Interviewer: The target is a GyrI-like small molecule binding domain-containing protein from Bacillota.

Target sequence: MMYLLSIRKNVLEHEFSEEYGICFGQLFRKMEEKKLTAAAPPMVLFHGDEYTPFGLDTEFAIPIKEYATGTRDFCPGLCLKTVVQGSYLQLSSVYARQIEWAEREGYENSNALYEVYVTDPTEVLKESELVTEVYYPVKKRVSKD

Starting binder sequence: GNYIIYLVNVDEEGGEEEEVDEFEVTEADIEAVDDDDDESSLVKFLRRIRRSFKYLNRLYPLR

In silico complex, binder last:
């Protein structure tokens, strides 16, 4: 069981760069104030399956070891996982292949897809050192259709 | 690069990862800019924003 300290909001396409910095800044400050310990690297979850004029339902999150006020349970269950090394430009192609596999093999999406920033991009020396884990939660489709 | 899709139950502590597929992402895949009706609108949207903001923000401290 993991707990997420998170900020969830609709983010417009042109706002993503600024919101990323603002939200994680707020989350790290809250962790310091409440003396919380990260259980895993920071992550972003994308809720819903489409962008709308009101933005994309986005959750900026830091997993923590223990419950605290303002946290939620995180139980994504069964997932497709891929570890991506290098440029973040690859991530969307990885999602596309995970989704394609799921559809072909009779799985459906069960929760928000998410990515985990294993390496802190501000501390790597080269783009080739970036490591990102990409998760697509799934469940086996019921076959009585 | 060359990648593997694993199937894993993230809720299980110490859960085993099962390799279920392998694929390659090429420069052509990254540079493709078309509307593929088979791709979900979420994936198409994420492709656009990665080019415009996440990678720029992450690259600035490295320069």

Designer: Every structure and binding effect here is predicted, and nothing is measured.

Interviewer: Give me a call on the binder mutation Phe23 to Ile: keep, cut, or indifferent?

Designer: Indifferent; predicted binding is flat. On the second strand, Phe23 rests against target Val94 and Arg97. Ile reaches only Arg97, so the ring seems dispensable. The starting design remains the reference, our best so far.

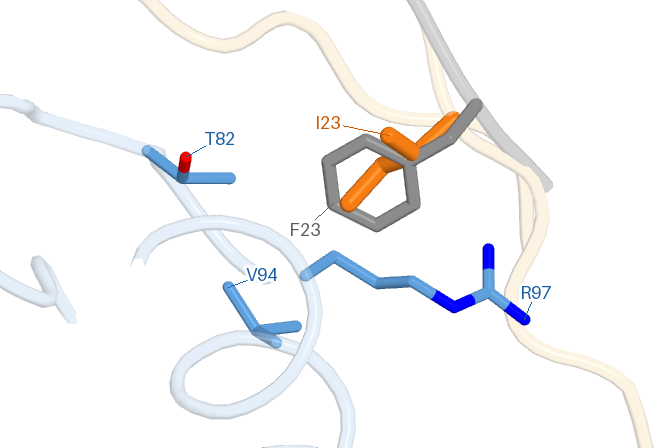
Phe23 to Ile near target Val94 and Arg97, with the old side chain gray, the new one orange and target residues blue. Here and below, any dashes link polar atoms that lie close in one sampled model; the text goes by what most predictions agree on, which may be fewer bonds.

Interviewer: Should Arg50 to His be avoided?

Designer: No, it boosts predicted binding. In the second helix, Arg50 touches target Leu91, hydrogen-bonds to Ser92 and forms a salt bridge with Glu115. His keeps Leu91, hydrogen-bonds to Glu115 and the Ser92 backbone, and adds Tyr95. A compact polar ring may suit this partly hydrophobic site better. This candidate becomes the reference.

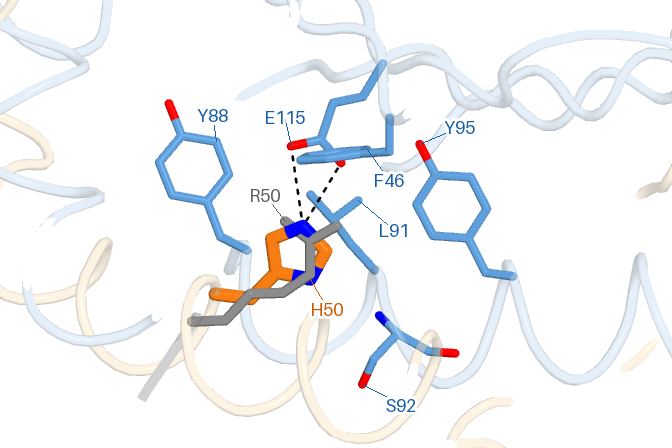
Arg50 to His among target Leu91, Ser92, Tyr95 and Glu115.

Interviewer: I'm curious whether Tyr3 to Val leaves the target bound more firmly than the reference does.

Designer: No, about as firmly in the model, so Tyr stays. On the first strand, it covers target Thr82, Val83 and Val84 and hydrogen-bonds to Gln90 and the Gln85 backbone. Val retains only Thr82. The contacts don't explain why that costs so little.

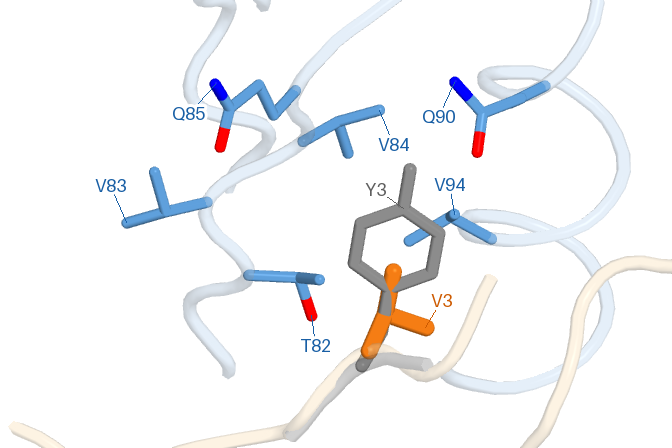
Tyr3 to Val beside target Thr82, Val83, Val84, Gln85 and Gln90.

Interviewer: Rate Pro61 to Tyr: helps, hurts, or neutral?

Designer: Neutral, by prediction. In the binder's tail, Pro61 touches target Phe28, whereas Tyr meets Thr122. Trading one peripheral contact for another apparently gains nothing, and Pro stays.

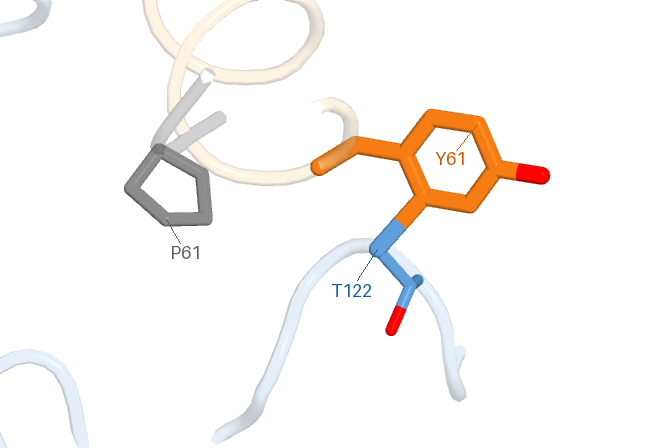
Pro61 to Tyr near target Thr122, with the old binder laid onto the new pose.

Interviewer: Do Val33 to Pro, Ser52 to Gln and Phe53 to Leu together weaken binding?

Designer: No, they are predicted to strengthen it. Loop position 33 has no lasting target contact either way. In the second helix, Ser52 only grazes target Ser17, while the longer Gln hydrogen-bonds to the backbone at Glu13 and Ser17. Leu53 keeps Phe's contacts with target Phe16, Tyr20, Tyr88 and Tyr117. The new bonds are a plausible cause, but no mutation is isolated. All three enter the reference.

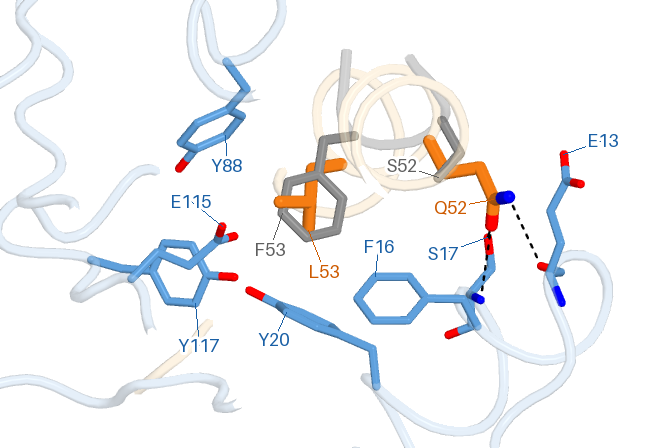
Ser52 to Gln and Phe53 to Leu near target Glu13, Phe16, Ser17, Tyr20, Tyr88 and Tyr117.

Interviewer: Your call on Leu42 to Ile: keep, cut, or indifferent?

Designer: Cut; predicted binding worsens. Early in the second helix, Leu42 lies against target Asp49 and Leu56, and Ile loses Asp49. Both are hydrophobic, so branching nearer the backbone may be the problem.

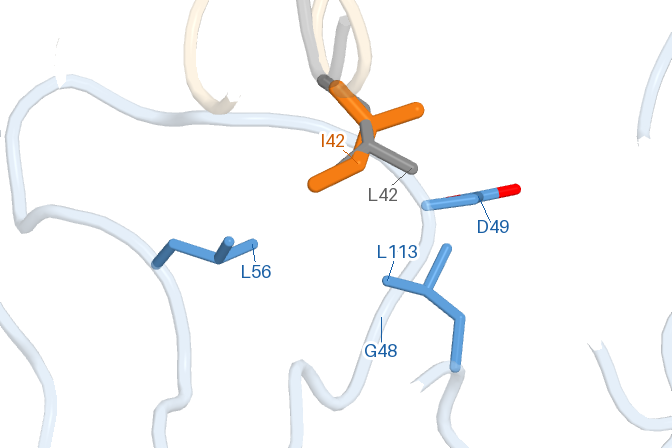
Leu42 to Ile beside target Asp49 and Leu56.

Interviewer: Should Asp11 to Leu be avoided?

Designer: Yes, computed binding drops. In the loop after the first strand, Asp11 touches target Cys75 and hydrogen-bonds to the Gly77 backbone. Leu's side chain cannot form that bond and finds no stable partner, which probably loosens this end of the strand.

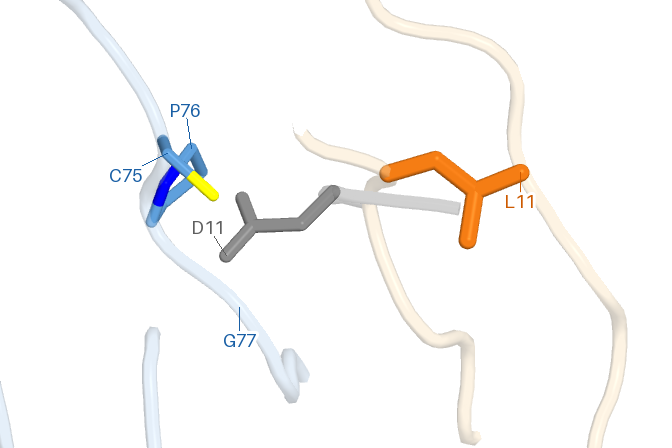
Asp11 to Leu near target Cys75, Pro76 and Gly77.

Interviewer: Would Phe45 to His hold the target more firmly than the reference does?

Designer: No, less firmly in the prediction. From the second helix, Phe45 contacts target Glu13, Phe46, Tyr51 and Leu56. His gains a hydrogen bond to Glu13 but loses Phe46 and Leu56. A polar ring seems ill suited to these largely hydrophobic surroundings.

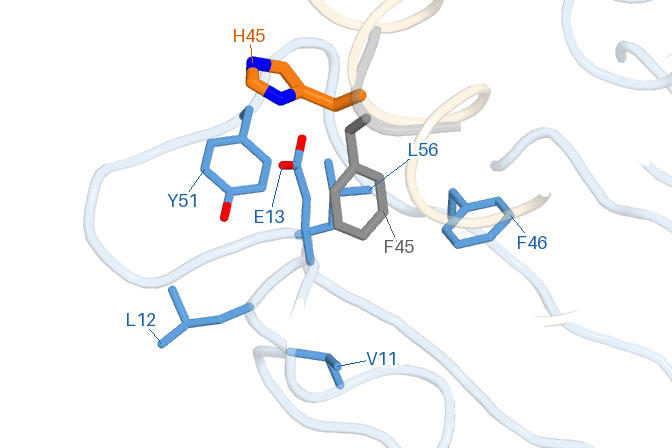
Phe45 to His among target Glu13, Phe46, Tyr51 and Leu56.

Interviewer: Rate the combination of Asp29 to Glu, Arg47 to Lys and His50 to Gln.

Designer: It hurts predicted binding. In the first helix, Glu29 gains a hydrogen bond to target Ser93 and a salt bridge with Arg97. Lys47 touches target Ser92, as Arg does. Gln50 holds target Leu91 and Ser92 but gives up Tyr95 and Glu115. I suspect that loss, though the blame can't be separated.

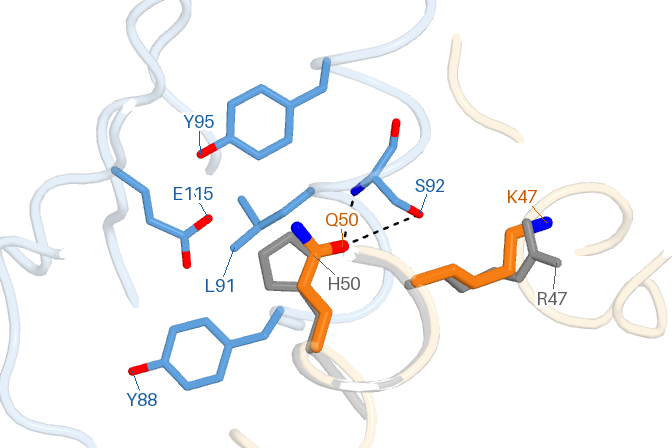
His50 to Gln and Arg47 to Lys near target Leu91, Ser92, Tyr95 and Glu115.

Interviewer: Does Ile49 to Gly weaken binding?

Designer: Yes, the model says it does. Midway along the second helix, Ile49 nestles against target Phe16 and Phe46. Gly hardly reaches the target, likely leaving a gap beside those rings, and it also tends to destabilize helices.

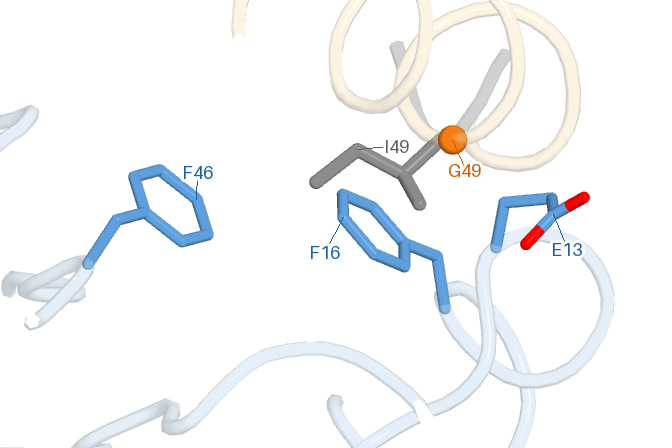
Ile49 to Gly beside target Phe16 and Phe46.

Interviewer: Keep, cut, or indifferent on Lys54 to Arg?

Designer: Indifferent; expected binding is flat. Farther along that helix, Lys54 forms a salt bridge with target Glu127, while Arg leans on Leu89 instead. The exchange may roughly balance, and Lys stays.

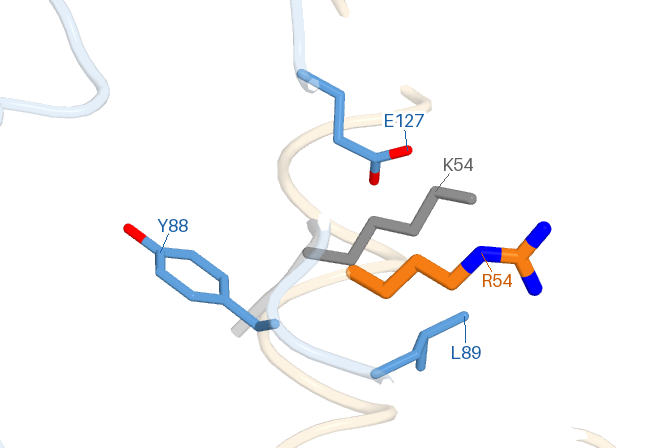
Lys54 to Arg near target Leu89 and Glu127.

Interviewer: Should Phe45 to Ile be avoided?

Designer: Not necessarily; it's predicted to be neutral, so Phe stays. Ile keeps target Tyr51 and adds Glu50, but loses Glu13, Phe46 and Leu56. His also loses Phe46 and Leu56 and fares worse, so being nonpolar may matter more here than those particular contacts.

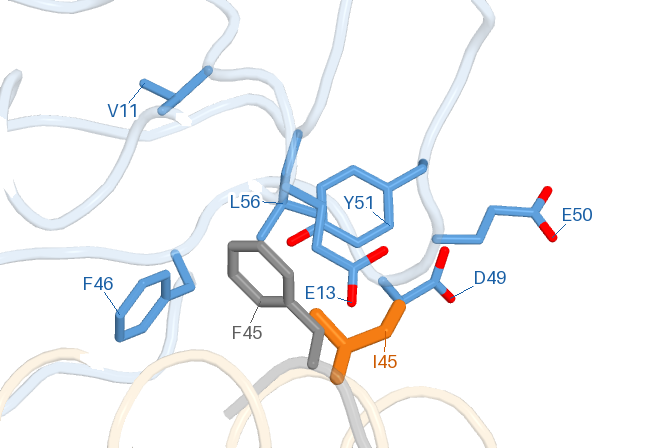
Phe45 to Ile among target Glu13, Phe46, Glu50, Tyr51 and Leu56.

Interviewer: I'd appreciate your insight on whether Glu17 to Arg gives a firmer hold than the reference.

Designer: No, the modelled hold is about equally firm, and Glu stays. In the loop between the strands, Glu17 forms a salt bridge with target Lys81. Arg puts a like charge there without evident penalty, suggesting the bridge contributes little.

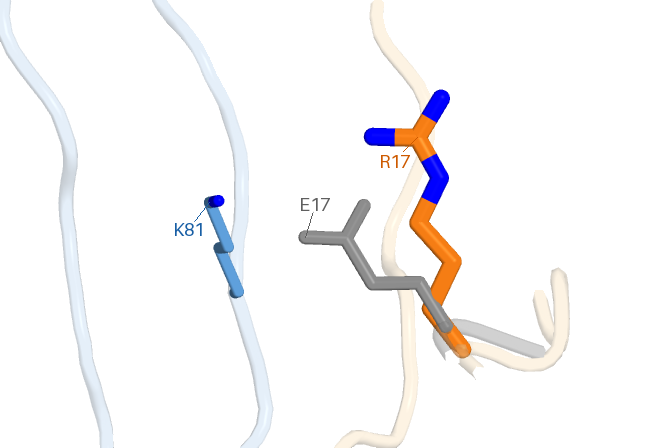
Glu17 to Arg beside target Lys81.

Interviewer: Rate Ile49 to Met: helps, hurts, or neutral?

Designer: Hurts, according to the prediction. Met keeps target Phe16 and Phe46 and adds Glu13, while binder Gln52 loses its bond to the Glu13 backbone. With Gly also worse, this site may need Ile's compact shape as well as hydrophobic bulk.

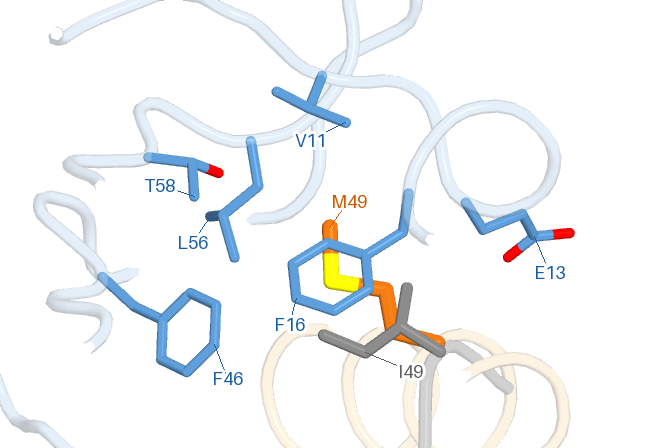
Ile49 to Met among target Glu13, Phe16 and Phe46.

Interviewer: Does Glu17 to Pro weaken binding?

Designer: No, predicted binding looks unaffected, and the reference stands. Pro drops the salt bridge to target Lys81 and makes no persistent contact. As with Arg, the pairing appears optional.

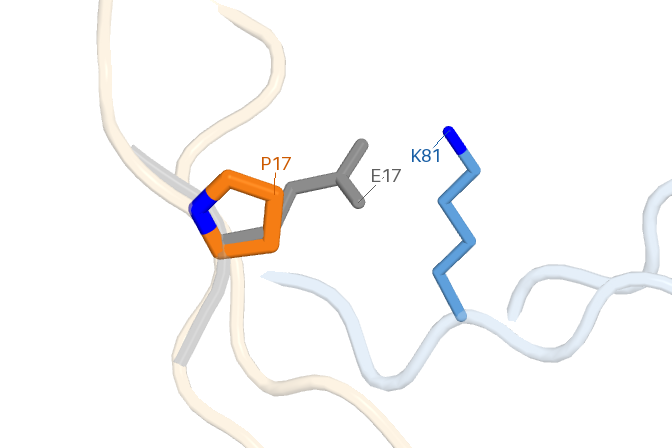
Glu17 to Pro near target Lys81.

Interviewer: Give me a call on Phe23 to Tyr, Leu42 to Gln and Leu56 to Ser together.

Designer: Cut; predicted binding worsens sharply. Tyr23 trades target Val94 and Arg97 for Trp101. Gln42 keeps target Asp49 and Leu56, adds Leu113 and hydrogen-bonds to the Gly48 backbone. Late in the second helix, Ser56 loses Leu's contact with target Ser17. Placing polar Gln against leucines may be costly, but this candidate can't single out a culprit.

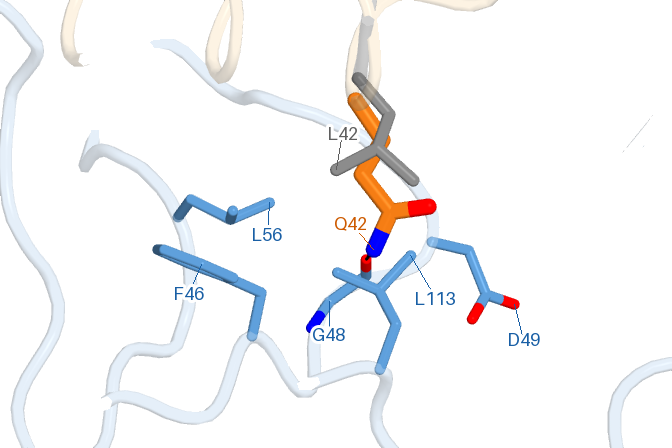
Leu42 to Gln among target Gly48, Asp49, Leu56 and Leu113.

Interviewer: Should the binder's Leu56 to Glu be avoided?

Designer: No, it raises predicted binding. Leu merely touches target Ser17, whereas Glu hydrogen-bonds to it, so a polar group with enough reach seems the better partner. Binder His50 also shifts its contacts, losing target Ser92 and gaining Tyr88. This becomes the reference.

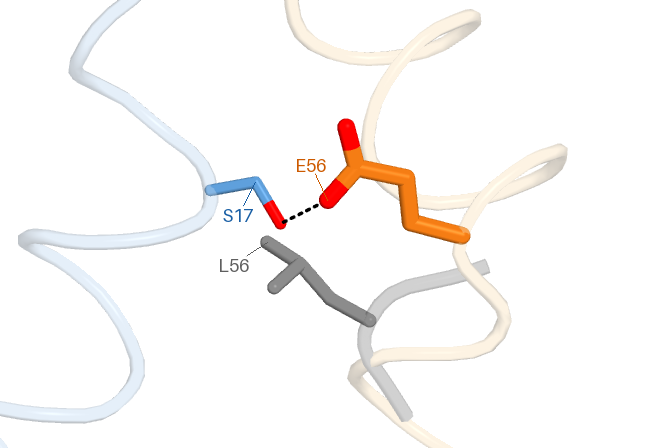
Leu56 to Glu beside target Ser17, with the old binder laid onto the new pose.

Interviewer: Which design comes out best overall?

Designer: That one, carrying Pro33, His50, Gln52, Leu53 and Glu56. Its predicted binding is far better than the starting design's, and the modelled interface is confident.

Final binder sequence: GNYIIYLVNVDEEGGEEEEVDEFEVTEADIEAPDDDDDESSLVKFLRRIHRQLKYENRLYPLR

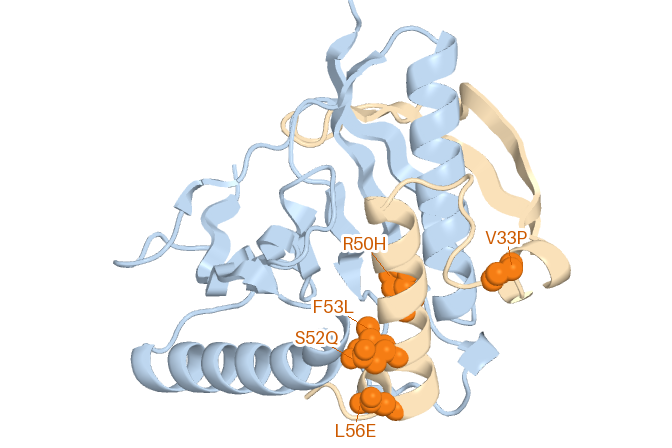
The whole final complex, with the target pale blue, the binder pale orange and side chains that differ from the start as orange spheres.

Interviewer: So what does this target want from a binder?

Designer: The predictions favor a strand and a helix working together. The binder's first strand pairs through its backbone with target Gly77 to Thr82, followed by a hydrogen-bonding Asp11. The second helix offers hydrophobic side chains to the patch around target Phe16, Phe46 and Leu56: Leu at 42, Phe or Ile at 45, and Ile at 49. His50 suits target Tyr95 and Glu115, and Glu56 suits Ser17. Gln52 and Leu53 fit nearby, though they are supported only as a group with Pro33.

Binder positions 3, 17, 23, 54 and 61 tolerate the single mutations tried. The predictions argue against Leu at 11, Ile at 42, His at 45, and Gly or Met at 49, and against counting on a new hydrogen bond to make up for polarity in the hydrophobic patch.